A site built largely from β-strands poses a mixed chemical problem: backbone groups need hydrogen-bond partners, nonpolar side chains need cover, and the charges among them need water or a complementary neighbour. Our target, a peptidase A2 domain-containing protein from Candidatus Pacearchaeota, presents such a surface.

Target sequence: MEVYEFAGDLRVMAHFILRVEELSRFVPINAIVDTGSPITLIGPLDTKKMRISKIQLKKLDGRHKPVNIGGGKIKTKIIEKSKLKFGNEFEVEMPVEIPIEDEDNPTQPSLLGVDFMLTTKAKLFFDPHKKEAYFEIED

Starting minibinder, 67 residues: GKDTRRIYLDAGFVVAFDVPGMDTKEEANAYHEKYSKAYKIAREKLESGEVKSRAEAAKLFLKLLNQ

Predicted complex (target, then binder):
């Protein structure tokens, strides 16, 4: 299991398992929690793990316009029905987006965006002094 | 009152971008358990001061995760 880290830099990361019903893979994702992103983006490296065929990719709808994701614009396709599983007890079904051609950033991290927070009504708490972060969701 | 739940997040010492995809639910669940245990141990040791830096906590986490 090969991983890399942003050595010493403080980031808020979410860990979840991504499942798309049409695909046979469970994909572990470490995503940056990004209030500057309106979308939840599966980065190029994580997208490869999904093993999406060219035929499957052609069936996905693209956005008419690139999406602003904090640091730039990116053109995406939308996977309308994905399951994001956090630990053993919380799961949400929501759209996620994958980058497509003309992509200049092959190491773009996966992002857990504002769409997740709106869908789940989650509040983000982050205390960098205590090195503590969590979503709080009312049942 | 209403019940609330918390989803604890990694506060910036571990990023794992190249973890393989998994073919079964059982493998995915096992990975979740291993990740959660490793993170909890590393986080607790960082909080207690037994581990002195985020870089060392990340190193410990990766060691535990690769066991």
């Amino acid at each position: 299991m090969e991983v890399y880290e942003f050595a010493g830099d403080l980031r808020v990361m979410a860990h979840f398992i991504l499942r798309v019903e049409e695909l046979s893979r469970f994909v572990p994702i470490n995503a940056i929690v990004d209030t500057g992103s309106p979308i939840t983006l599966i980065g190029p490296l994580d997208t490869k793990k999904m093993r999406i065929s060219k035929i499957q990719l052609k069936k996905l709808d693209g956005r008419h316009k690139p999406v602003n994701i904090g640091g730039g614009k990116i053109k995406t396709k939308i996977i309308e029905k994905s399951k994001l599983k956090f630990g053993n007890e919380f799961e949400v079904e929501m759209p996620v987006e994958i980058p497509i051609e003309d992509e200049d950033n092959p190491t773009q991290p996966s992002l857990l965006g504002v769409d997740f927070m709106l869908t789940t009504k989650a509040k983000l708490f982050f205390d960098p002094h205590k090195k503590e972060a969590y979503f709080e969701i009312e049942d | 009152g209403k019940d609330t739940r918390r989803i604890y997040l990694d506060a910036g010492f571990v990023v794992a971008f190249d973890v393989p995809g998994m073919d079964t639910k059982e493998e995915a669940n096992a990975y979740h358990e291993k990740y959660s245990k490793a993170y909890k141990i590393a986080r607790e040791k960082l909080e207690s001061g037994e581990v002195k830096s985020r870089a060392e906590a990340a190193k410990l986490f990766l060691k535990l995760l690769n066991q």

The binder pairs a short strand with the target's C-terminal strand, while a long loop and two helices reach the surrounding surface. All structures and binding effects described here come from prediction, and none has been measured. Each candidate carries one mutation and is compared with the parent sequence, the best design so far.

His32Gln, in the binder's first helix, is predicted to be advantageous. Glutamine gives up histidine's contact with target Phe16 but stays against Ile17 and Gly87, keeps the hydrogen bond to the Lys85 backbone and adds one to the Gly87 backbone. A flexible amide may suit these backbone groups better than a ring does. Gln32 enters the parent sequence.

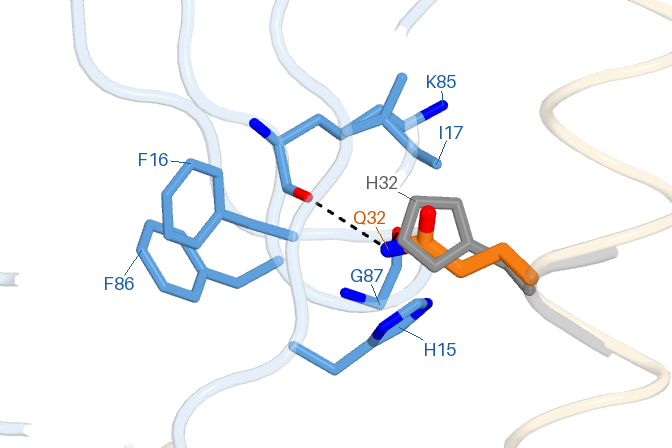
His32Gln near target Phe16, Ile17, Lys85 and Gly87, with the old side chain gray, the new one orange and target residues blue. These views use one predicted model apiece and draw its polar contacts as dashes; the text counts only contacts that most of the models share.

The loop mutation Val19Leu is predicted to be damaging. The backbone hydrogen bond to target Lys49 survives, but the side chain moves from target Met1 to Pro28. The shorter, β-branched valine may seat the loop better, and it is retained.

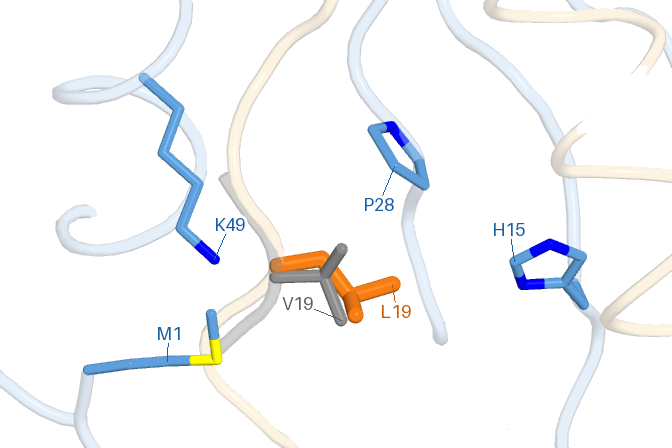
Val19Leu with target Met1, Pro28 and Lys49.

Further along the loop, Asp23Tyr is predicted to be severely damaging. Aspartate forms a salt bridge with target Arg25. Tyrosine lies against that arginine and hydrogen-bonds to it, while binder Gly21 loses its own bond to Arg25. Neutral contacts apparently cannot replace the charge pair.

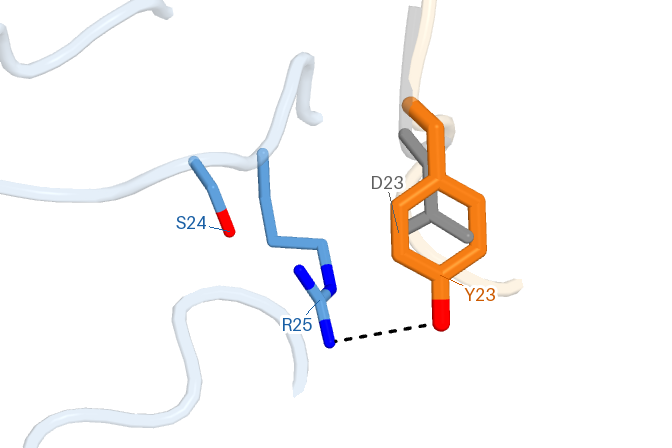
Asp23Tyr beside target Ser24 and Arg25.

In the binder's strand, Ile7Val is predicted to be tolerated, with essentially no change. Valine no longer reaches target Ile137 or rests against Phe135, yet it keeps the backbone bond to Phe135 and touches Phe86 and Phe90. That seems sufficient, but with no gain the parent sequence keeps isoleucine.

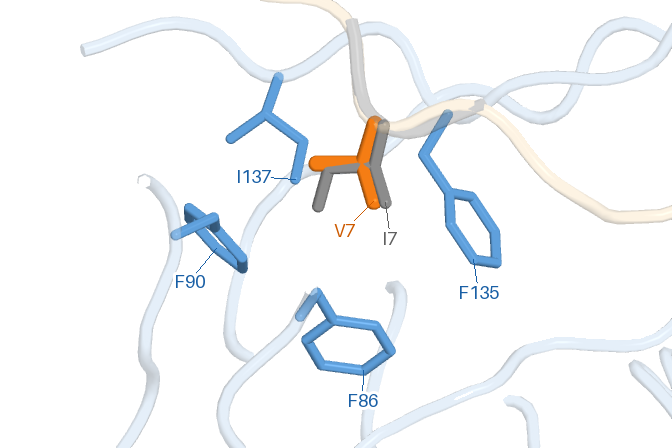
Ile7Val among target Phe86, Phe90, Phe135 and Ile137.

The loop candidate Asp18Asn is predicted to be neutral. Aspartate pairs with target Lys49 but also lies near the negative Glu2. Asparagine hydrogen-bonds to Lys49 and touches target Tyr4, so losing an attraction and a repulsion together may roughly cancel. Asp18 stays.

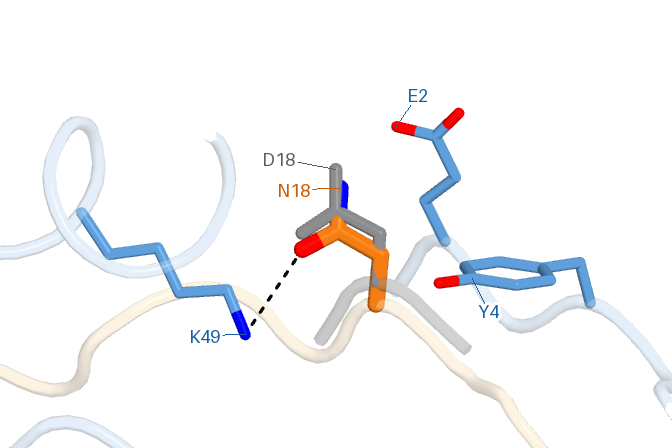
Asp18Asn with target Glu2, Tyr4 and Lys49.

Tyr39Phe, in the first helix, is predicted to be strongly advantageous. Neither residue makes a persistent contact with the target, so direct interactions do not explain the result. Elsewhere, binder Lys2, Ala11 and Phe17 gain contacts with target Glu138, Ala133 and His15, respectively, while binder Tyr35 releases target Asn30. Removing the hydroxyl may change how the binder's own core settles. Phe39 joins Gln32 in the parent sequence.

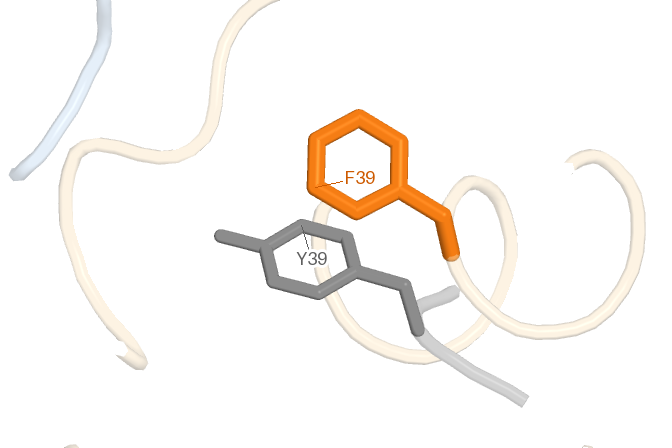
Tyr39Phe, with no target residue close enough to be drawn.

For Asn29His, in the same helix, the predicted effect is damaging. Asparagine hydrogen-bonds to target Lys85, whereas histidine sits against Asn88, with a backbone hydrogen bond there. The new partner appears to be a poor exchange for the lysine.

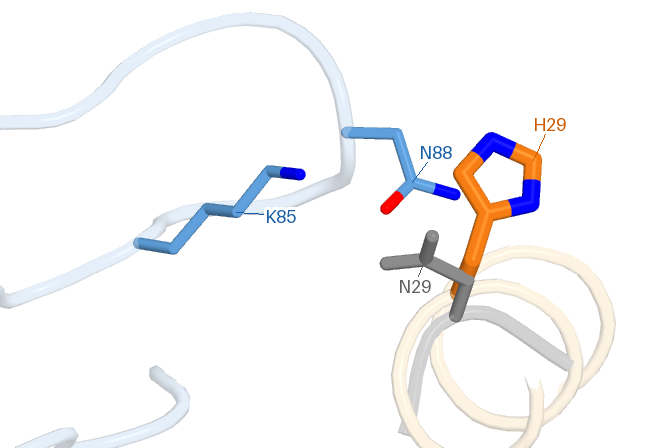
Asn29His near target Lys85 and Asn88.

Arg5Trp, in the strand, is predicted to be highly damaging. Tryptophan preserves the contact with target Phe90 and the backbone pairing with Ile137, and even adds contact with Glu89 and a hydrogen bond to Asp139. However, binder Thr4 loses target Glu138, and binder Arg6 loses its hydrogen bond to target Tyr134. The bulky ring may disturb its neighbours, and removing a positive charge among acidic residues may add to the cost.

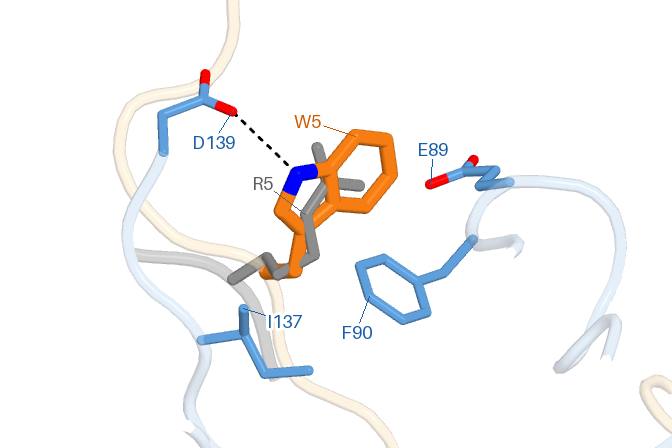
Arg5Trp with target Glu89, Phe90, Ile137 and Asp139.

At the adjacent position, Arg6Met is predicted to be severely damaging. Methionine still lies along target Tyr134 but supplies neither arginine's hydrogen bond to it nor the salt bridge with Glu136. The charged tip seems to matter beyond the nonpolar stalk that carries it.

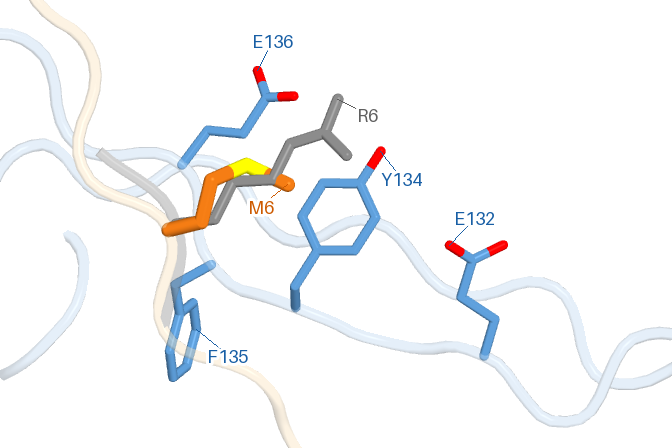
Arg6Met beside target Tyr134 and Glu136.

The first-helix mutation Tyr35Arg is predicted to be strongly damaging. Arginine maintains tyrosine's contact with target His15 and adds hydrogen bonds to His15 and Asn30, so the local contacts do not explain the loss. One possibility is that partly burying a charge costs more than these bonds repay.

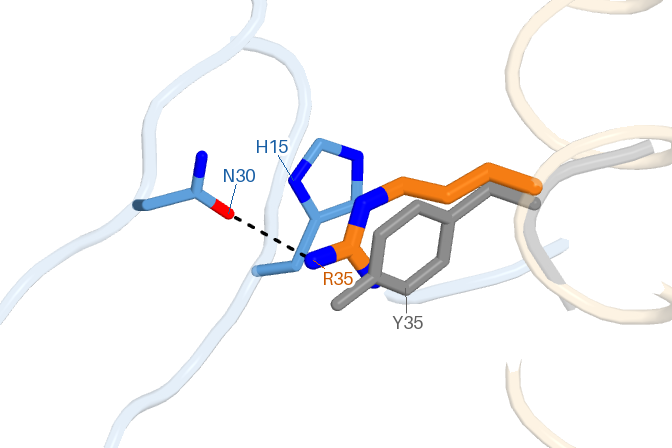
Tyr35Arg with target His15 and Asn30.

In the second helix, Arg54Ile is predicted to be very damaging. Arginine reaches target Ala7, Leu10 and Lys131 and hydrogen-bonds to the Gly8 backbone. Isoleucine retains only Lys131, probably because it is too short for the rest and its side chain has no donor.

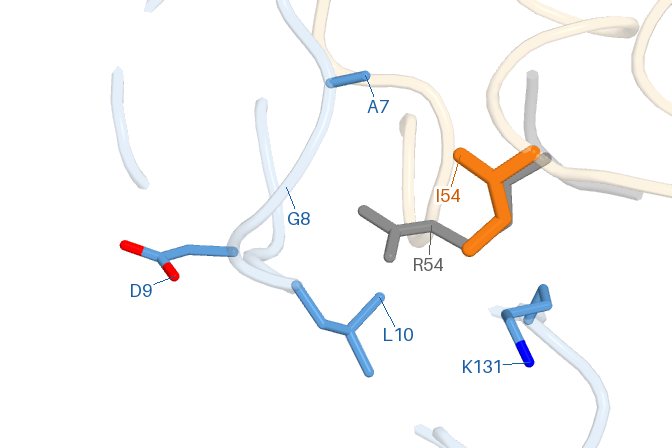
Arg54Ile near target Ala7, Gly8, Leu10 and Lys131.

Phe17Gln, in the loop, is predicted to be damaging. The phenyl ring rests against target His15 and Asn30, while glutamine finds no lasting partner on the target. A broad nonpolar face appears to fill this space better than a mobile amide.

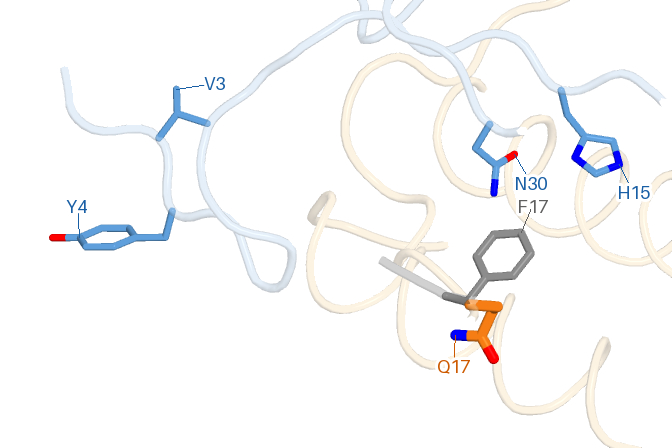
Phe17Gln with target Val3, Tyr4, His15 and Asn30.

The strand candidate Tyr8Ile has a damaging predicted effect. Tyrosine lies against target Tyr134, but isoleucine only grazes that residue and Ala133. Although β-branched residues generally suit strands, the reach of the ring seems more valuable here.

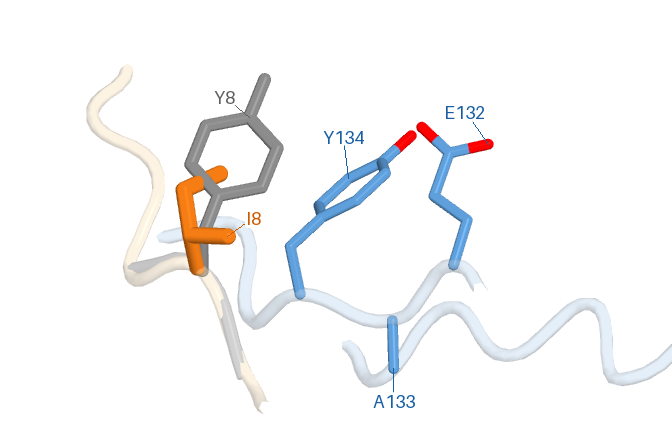
Tyr8Ile beside target Glu132, Ala133 and Tyr134.

Just beyond the strand, Leu9Val is predicted to be damaging. Valine remains among target Val12, Ala14, Ala133 and Phe135 but loses Tyr134, and the salt bridge from binder Arg6 to target Glu136 also disappears. The smaller side chain probably underfills this hydrophobic pocket.

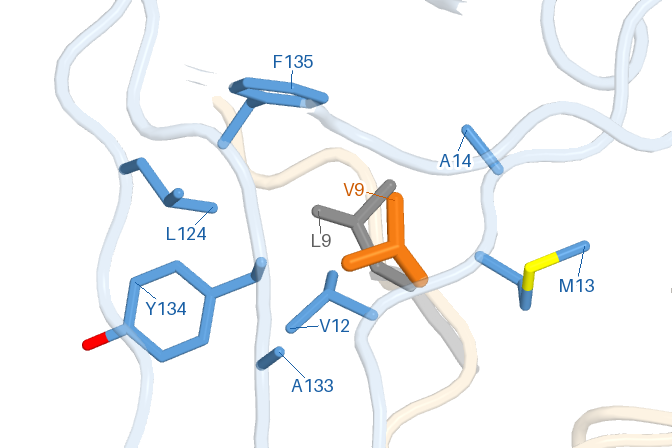
Leu9Val among target Val12, Ala14, Ala133, Tyr134 and Phe135.

Ala11Lys, in the loop, is predicted to be severely damaging. Alanine nestles against target Phe126, Lys131, Glu132 and Ala133. Lysine gains a hydrogen bond to the Lys131 backbone but loses Ala133, and binder Val14 and Phe17 lose target Arg11 and His15, respectively. A long, charged chain in this snug space may displace the loop.

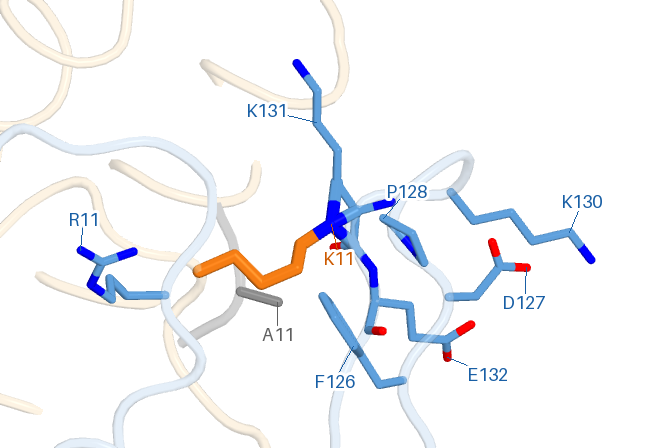
Ala11Lys with target Phe126, Lys131 and Glu132.

Leu9Tyr, at the start of the loop, is predicted to be strongly damaging. Tyrosine keeps target Ala14 and Phe135 and gains Met13, but no longer fits against Val12, Ala133 or Tyr134. Binder Asp10 also loses its backbone bond to target Met13. Together with the valine result, this suggests a pocket matched to leucine's size and shape.

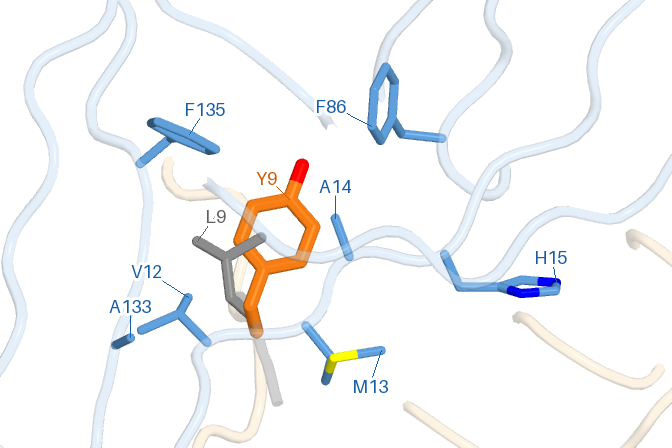
Leu9Tyr among target Val12, Met13, Ala14, Ala133 and Phe135.

The best design overall carries His32Gln and Tyr39Phe. Its predicted binding is far better than that of the starting design, and its interface is modelled with confidence.

Final sequence: GKDTRRIYLDAGFVVAFDVPGMDTKEEANAYQEKYSKAFKIAREKLESGEVKSRAEAAKLFLKLLNQ

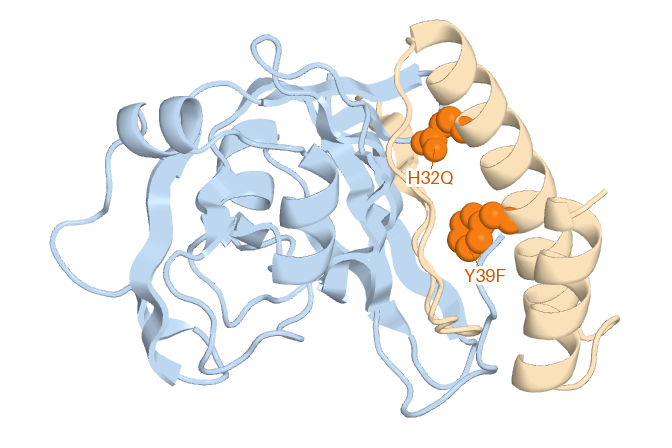
The final complex, with the target pale blue, the binder pale orange and the His32Gln and Tyr39Phe side chains as orange spheres.

For this target, the predictions favor a binder that pairs its backbone with target Ala133, Phe135 and Ile137 and supports that pairing with well-fitted side chains. On the binder, this means arginine at positions 5 and 6, isoleucine or valine at 7, an aromatic ring at 8, leucine at 9 and a small residue at 11. Further along the loop they favor phenylalanine at 17, valine at 19 and a carboxylate at 23 facing target Arg25, while position 18 accepts aspartate or asparagine.

In the binder's helices, the predictions favor amides at 29 and 32, tyrosine at 35, arginine at 54 and phenylalanine at 39, even though that ring lies outside the direct interface. They argue against removing the charges at 5, 6, 23 and 54, introducing long cations at 11 or 35, and shrinking or enlarging Leu9. An added hydrogen bond is not enough to justify a mutation when it comes at the expense of fit or charge pairing.